Interface Mutations in a Minibinder Against a Magnetococcaceae Carrier Domain

The binder covers a largely helical surface of a carrier domain-containing protein from Magnetococcaceae, where leucine, isoleucine, valine and methionine side chains lie among polar and acidic groups. A minibinder of 68 residues, it meets this surface with its first and third helices.

Target sequence: MQQATIAAILAEAITELNRQLPAESRLQSQDSETILVGEGGVLDSLSLITLFVAVEEQLQEQLDLSLSLLDAMADEGNMAHFHTLGRLTQWLVEQA

Starting binder sequence: QTIKEFFIDFLEIMIEEFEDENDEEIIKFLKEVLEFVMNGDGDFGKDISHYLRRAYKMFRAVLRKKQQ

All structures and binding outcomes described here are computational estimates, and none has been measured. Each design is made from, and compared with, the best sequence so far, called the template. Mutated residues always belong to the binder, and their contact partners to the target.

1. Y56F removes the hydroxyl from Tyr56 in helix 3, which hydrogen-bonds to target Gln20 and rests against Leu46, Ile49, Thr50 and Val53. The design comes out behind in the prediction. Phenylalanine keeps the packing but loses the hydrogen bond, and binder Asp9 no longer lies against target Ser45. A polar group on this ring therefore seems useful.

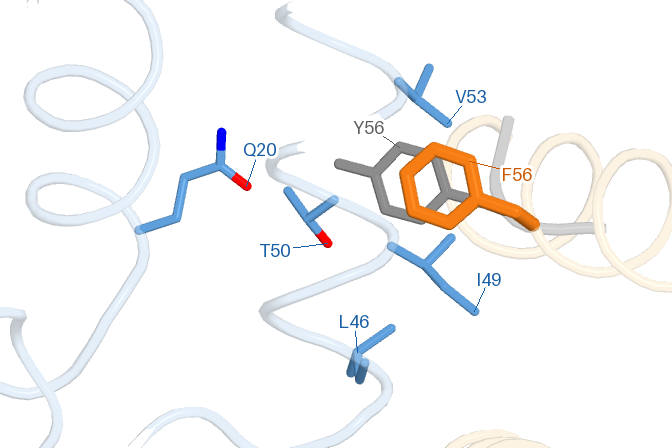
Y56F beside target Gln20, Leu46, Ile49, Thr50 and Val53, with the old side chain gray, the new one orange and target residues blue. Dashes in these pictures mark polar contacts in a single prediction; the text goes by what most predictions agree on, which may be fewer bonds.

2. F10V, M14K, R53F and L63I are made together. In helix 1, Phe10 contacts target Ser45, Leu46 and Ile49, and Met14 contacts Leu46. In helix 3, Arg53 forms a salt bridge with target Glu56, hydrogen-bonds to Ser68 and lies against Leu70, while Leu63 grazes Gln20. The combination ranks far worse. No reliable binding mode emerges, possibly because hydrophobic cover and polar pairing are disrupted at once.

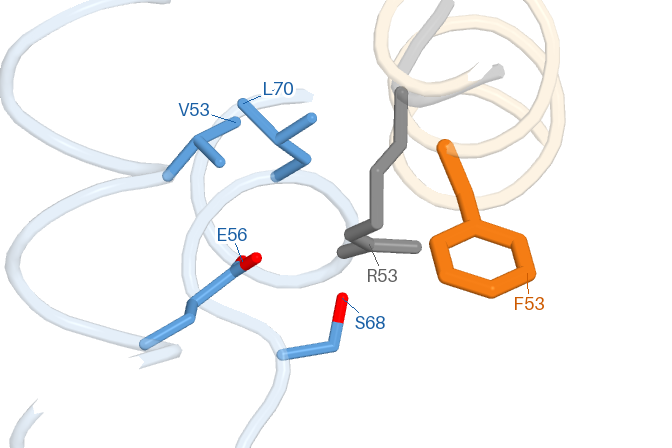
R53F, overlaid on the template's pose, near target Glu56, Ser68 and Leu70.

3. F6H, S49R and Y56T alter both contacting helices. Phe6 sits against target Ser45, Leu48, Ile49 and Met73, Ser49 meets Leu70 and hydrogen-bonds to Asp71, and Tyr56 covers the patch around Thr50. The calculation disfavors the design and cannot place it with confidence. Losing two large aromatic side chains may leave nonpolar surface poorly covered.

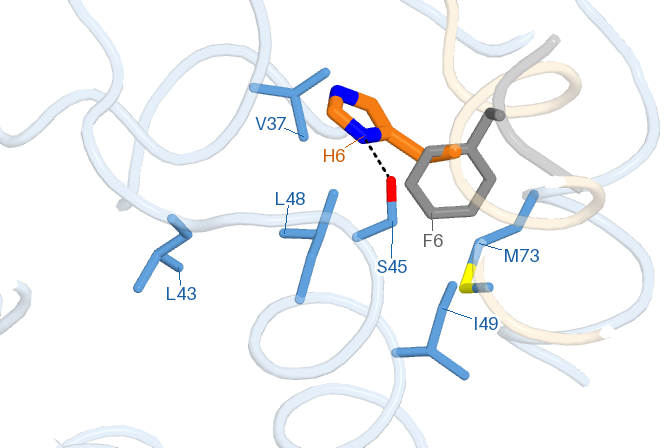
F6H among target Ser45, Leu48, Ile49 and Met73.

4. F6Y adds a hydroxyl to the ring against target Leu48, Y56R puts a charge at the position covering Ile49 and Val53, and R60S removes the salt-bridge partner of Glu57. This design comes out far behind, with no dependable pose. Burying polar groups against hydrocarbon is costly and could contribute.

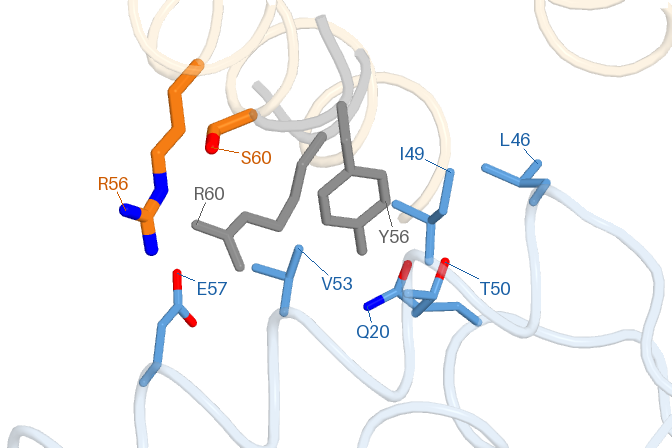
Y56R and R60S, overlaid on the template's pose, near target Gln20, Ile49, Val53 and Glu57.

5. D9T, R53A, K57Y and F59Y come next. Asp9 hydrogen-bonds to target Ser45, Arg53 pairs with Glu56, Lys57 brushes Val53 and Glu57, and Phe59 leans on Leu46. The set is predicted to be very harmful. Its contacts are uncertain, although alanine cannot reproduce the polar interactions of arginine, which offers one explanation.

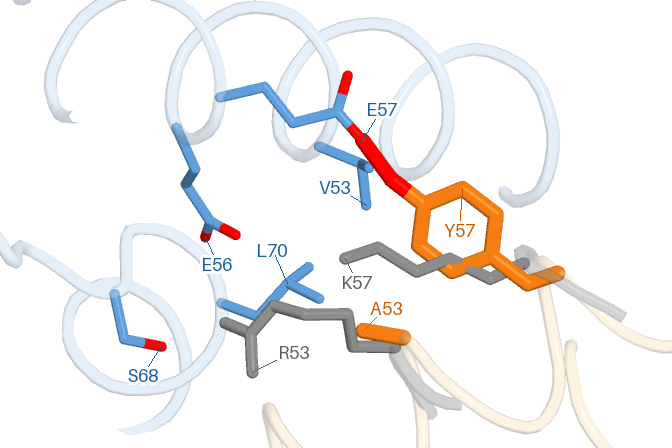
R53A and K57Y near target Val53, Glu56, Glu57 and Ser68.

6. T2H, R53H and K57N change the arginine that engages target Glu56 and Ser68, along with two marginal contacts, Thr2 near Glu76 and Lys57 near Val53 and Glu57. The design ranks worse and lacks a trustworthy pose. Histidine, shorter and mostly neutral, is probably a poor substitute in the salt bridge.

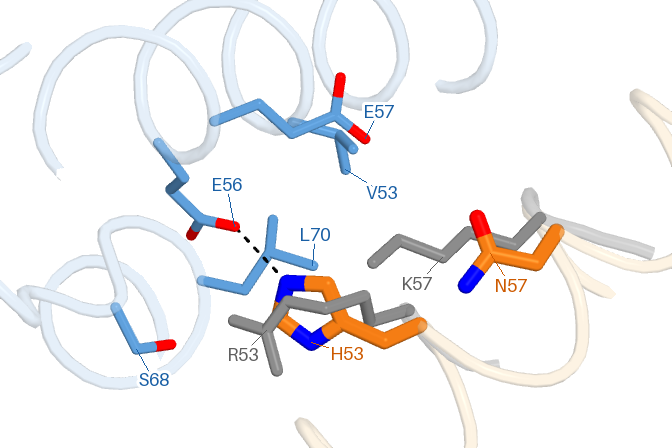
R53H and K57N beside target Glu56, Glu57, Ser68 and Leu70.

7. F6W, F7Y, I13Q and R53G affect residues touching target Leu48, Ala74, Leu46 and Glu56, respectively. The calculation strongly disfavors them as a group. With no reliable complex to inspect, crowding by tryptophan, added polarity and a helix-weakening glycine all remain possible causes.

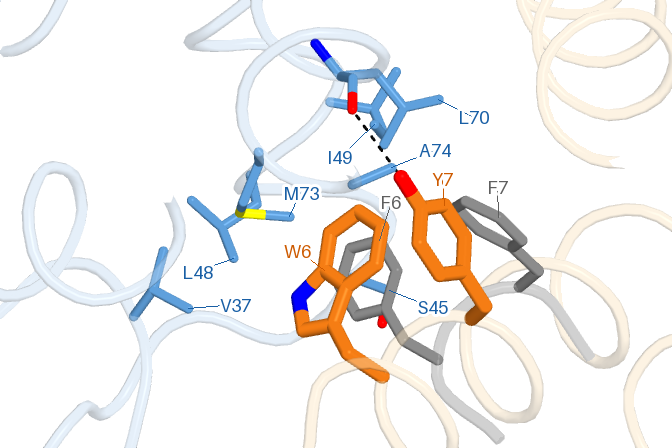
F6W and F7Y near target Leu48, Ile49, Met73 and Ala74.

8. F10W and F59W enlarge two rings that meet target Leu46, while R53F replaces the partner of Glu56 and Y56H shrinks the ring over Thr50. The result ranks far worse, and its placement is unresolved. Excess bulk or the missing charge may be responsible, but no single mutation can be blamed.

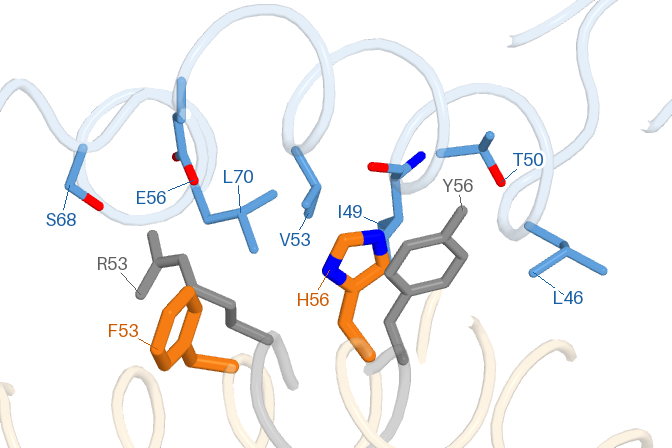
Y56H and R53F, overlaid on the template's pose, near target Thr50, Val53, Glu56 and Leu70.

9. L63K places lysine late in helix 3, where Leu63 only skims target Gln20. The design comes out ahead in the prediction and becomes the template. Lys63 makes no persistent target contact, so the contacts do not explain the gain. A charged side chain may simply suit this peripheral position.

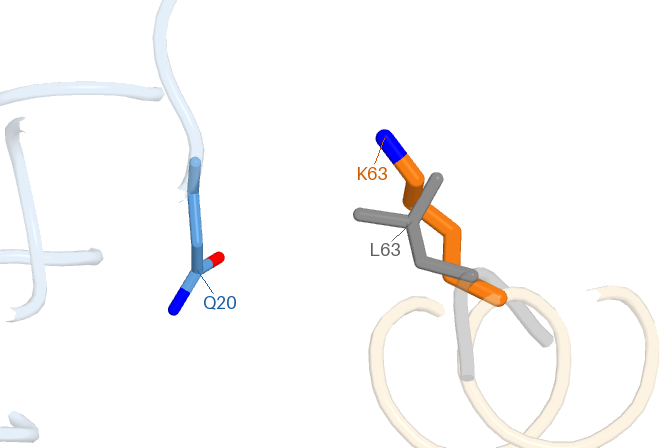
L63K beside target Gln20.

10. R60M exchanges the arginine that forms a salt bridge with target Glu57 for an uncharged side chain. The mutation is predicted to be harmful. Met60 merely brushes target Gln20, and binder Asp9 loses its packing against target Ser45. The position appears to prefer a side chain capable of polar interactions.

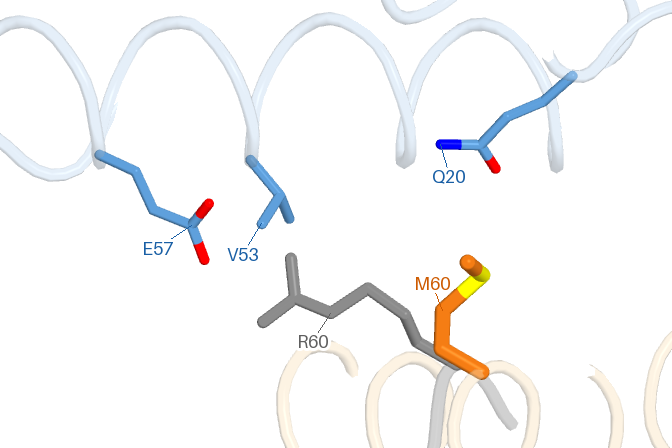
R60M near target Gln20, Val53 and Glu57.

11. Q1S, T2P, F18V and Y56H are combined. Gln1 and Phe18 have no stable partners, Thr2 grazes target Glu76, and Tyr56 covers Leu46, Ile49, Thr50 and Val53, without its Gln20 bond in this template. The calculation favors the design, and all four mutations are carried forward. His56 rests on target Ile49 and Thr50 and hydrogen-bonds to Thr50, Ser1 skims Glu76, and Pro2 and Val18 make no lasting contact. Binder Ile13 gains target Asp44, whereas binder Ile3 loses its contacts with Glu76 and binder Arg60 its salt bridge. The new hydrogen bond may help, though its contribution is not isolated.

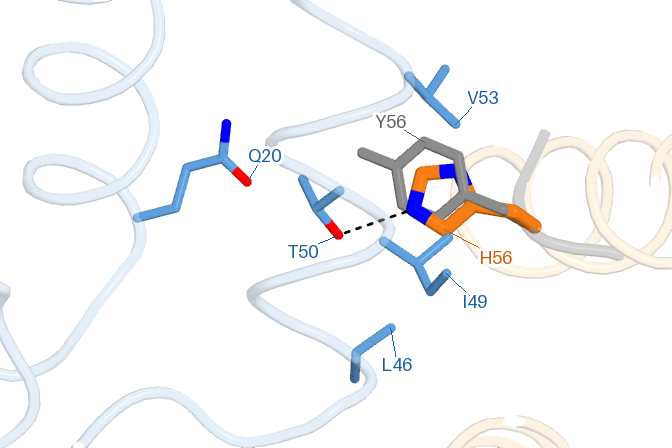
Y56H among target Gln20, Leu46, Ile49, Thr50 and Val53.

12. I3V trims the side chain lying against target Met73 and Met79. The change is predicted to be harmless but brings no clear gain, so the template stays. Val3 meets target Ala74, Glu76 and Met79, and binder Ser1 gains a hydrogen bond to Glu76, suggesting a roughly even exchange of contacts.

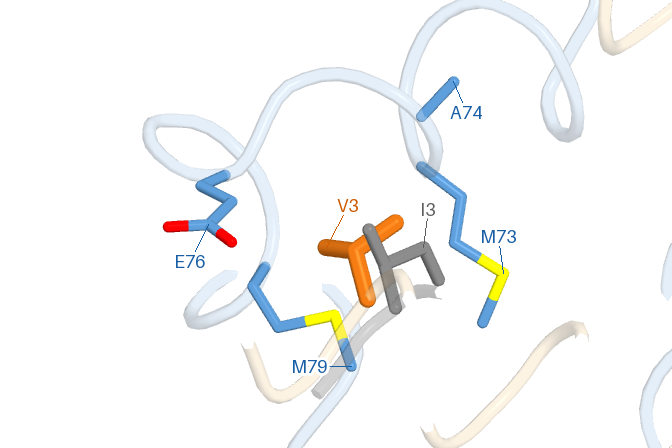
I3V beside target Met73, Ala74, Glu76 and Met79.

13. F6L substitutes a smaller hydrophobic group for the ring that contacts target Ser45, Leu48, Ile49 and Met73. The design ranks worse. Leu6 retains only Ser45, and binder His56 loses target Ile49, although binder Ile3 picks up Ala74. Hydrophobicity alone seems insufficient here, and the site probably needs the reach and flat shape of phenylalanine.

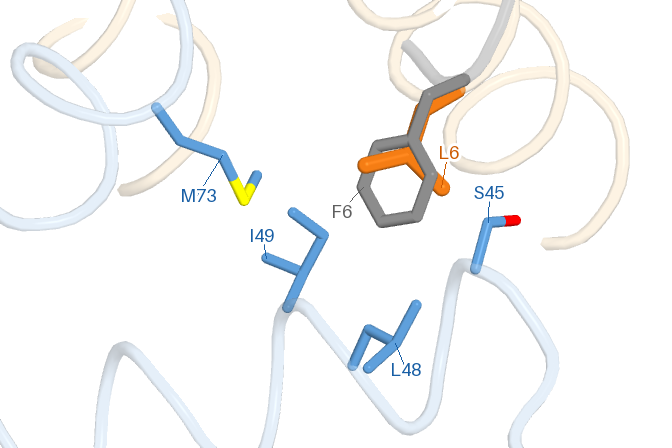
F6L among target Ser45, Leu48, Ile49 and Met73.

14. S1E, I13D and K46A each make the binder more negative. Ser1 and Lys46 lightly touch target Glu76 and Asp71, respectively, and Ile13 lies against Asp44 and Leu46. The design falls far behind in the prediction. Asp13 sits close to the like-charged target Asp44, Glu1 has no steady partner, and Ala46 still grazes Asp71. Binder Asp9 also loses its hold on target Ser45. Repulsion and lost packing at position 13 are plausible causes.

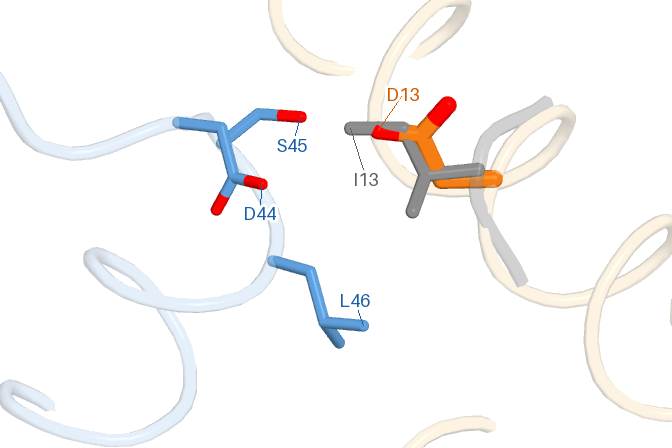
I13D near target Asp44, Ser45 and Leu46.

15. D9S, D43G and S49V remove two acids and replace a serine. Asp9 hydrogen-bonds to and lies against target Ser45, Asp43 has no stable partner, and Ser49 contacts Leu70 and Asp71, hydrogen-bonding to the latter. The design ranks better and becomes the template. Ser9 preserves the Ser45 bond, Val49 meets Leu70 and Asp71 without a hydrogen bond, and binder Ser1 gains one to target Glu76. Less negative charge facing an acidic target, or a more hydrophobic neighbor for Leu70, could account for the gain.

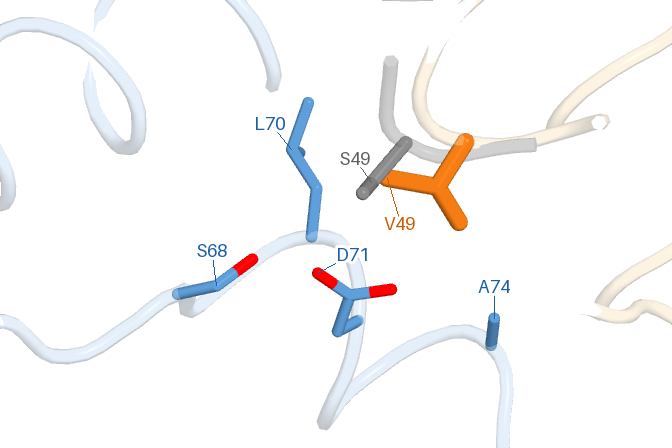
S49V beside target Ser68, Leu70, Asp71 and Ala74.

16. P2T, F6Y, F7Y and R53Q are applied together. Pro2 has no lasting contact, Phe6 now reaches target Val37 as well as its earlier partners, Phe7 covers Met73 and Ala74, and Arg53 still engages Glu56, Ser68 and Leu70. The set is strongly disfavored and yields no convincing pose. Hydroxyls in nonpolar surroundings and loss of the salt bridge may both matter.

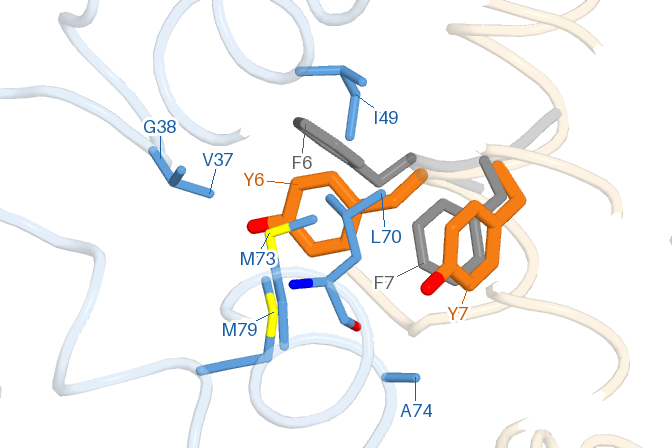
F6Y and F7Y, overlaid on the template's pose, near target Val37, Ile49, Met73 and Ala74.

17. I3V recurs in the current template, where Ile3 contacts target Met73, Ala74 and Met79. The ranking is essentially unchanged, and isoleucine is retained. Val3 trades Met73 for Glu76 and keeps the other partners, so either branched side chain appears to fit.

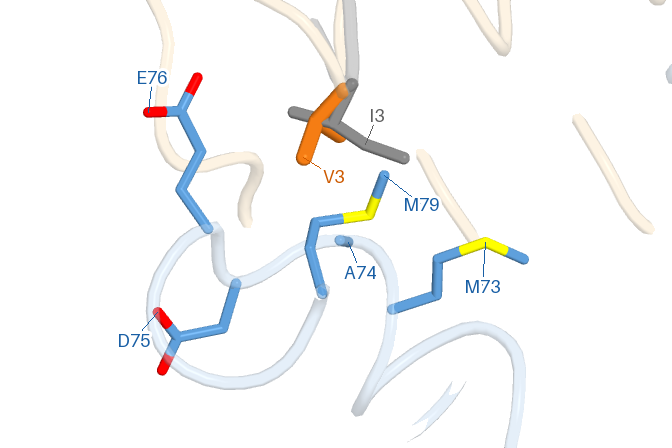
I3V near target Met73, Ala74, Glu76 and Met79.

18. F6E, F59Y and R60Y replace the ring against target Leu48 and Met73, the ring against Leu46, and an arginine now hydrogen-bonded to Gln20. The design comes out far behind, with no well-defined binding mode. A carboxylate in the hydrophobic site of Phe6 is a likely liability, although the other mutations may contribute.

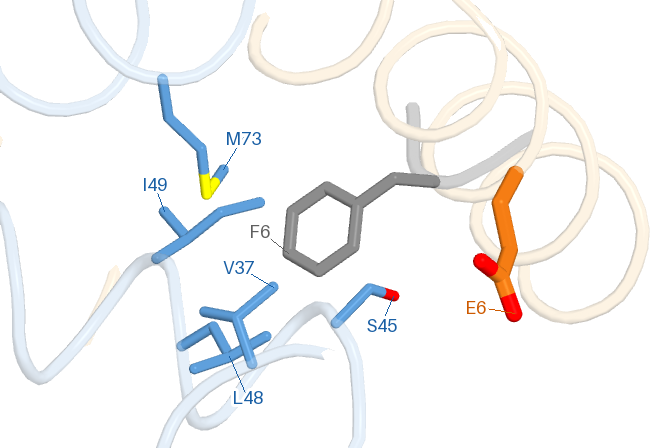
F6E among target Val37, Ser45, Leu48, Ile49 and Met73.

The best sequence overall is design 15, which carries Q1S, T2P, D9S, F18V, D43G, S49V, Y56H and L63K. It ranks far better than the starting binder, and its interface is predicted with confidence.

Final binder sequence: SPIKEFFISFLEIMIEEVEDENDEEIIKFLKEVLEFVMNGDGGFGKDIVHYLRRAHKMFRAVKRKKQQ

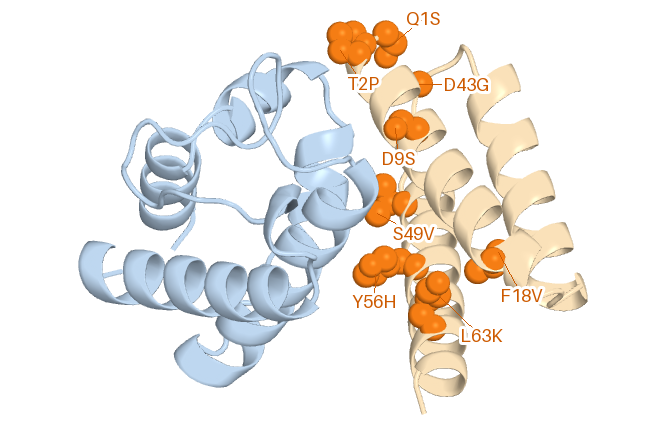
The final complex, with the target pale blue, the binder pale orange and side chains that differ from the start as orange spheres.

The predictions favor a hydrophobic face on helix 1. Binder Phe6 spans target Val37, Ser45, Leu48, Ile49 and Met73, and even leucine serves less well there. Binder Phe10, Ile13 and Met14, joined by Phe59 from helix 3, gather around target Leu46. Binder Phe7 and Ile3 cover target Met73 and Ala74, with valine about equally acceptable at position 3.

Around this center, the favored design places a small hydrogen-bonding residue at position 9 for target Ser45, valine at 49 against Leu70, and arginine at 53 for Glu56 and Ser68. Every design that replaces Arg53 ranks worse, although none does so in isolation. Position 56 appears to prefer a ring bearing a polar group, position 60 arginine over methionine, and position 63 lysine over leucine. On the less direct evidence of combined mutations, the calculations discourage an acid beside target Asp44, and polar or bulkier replacements for the interface phenylalanines.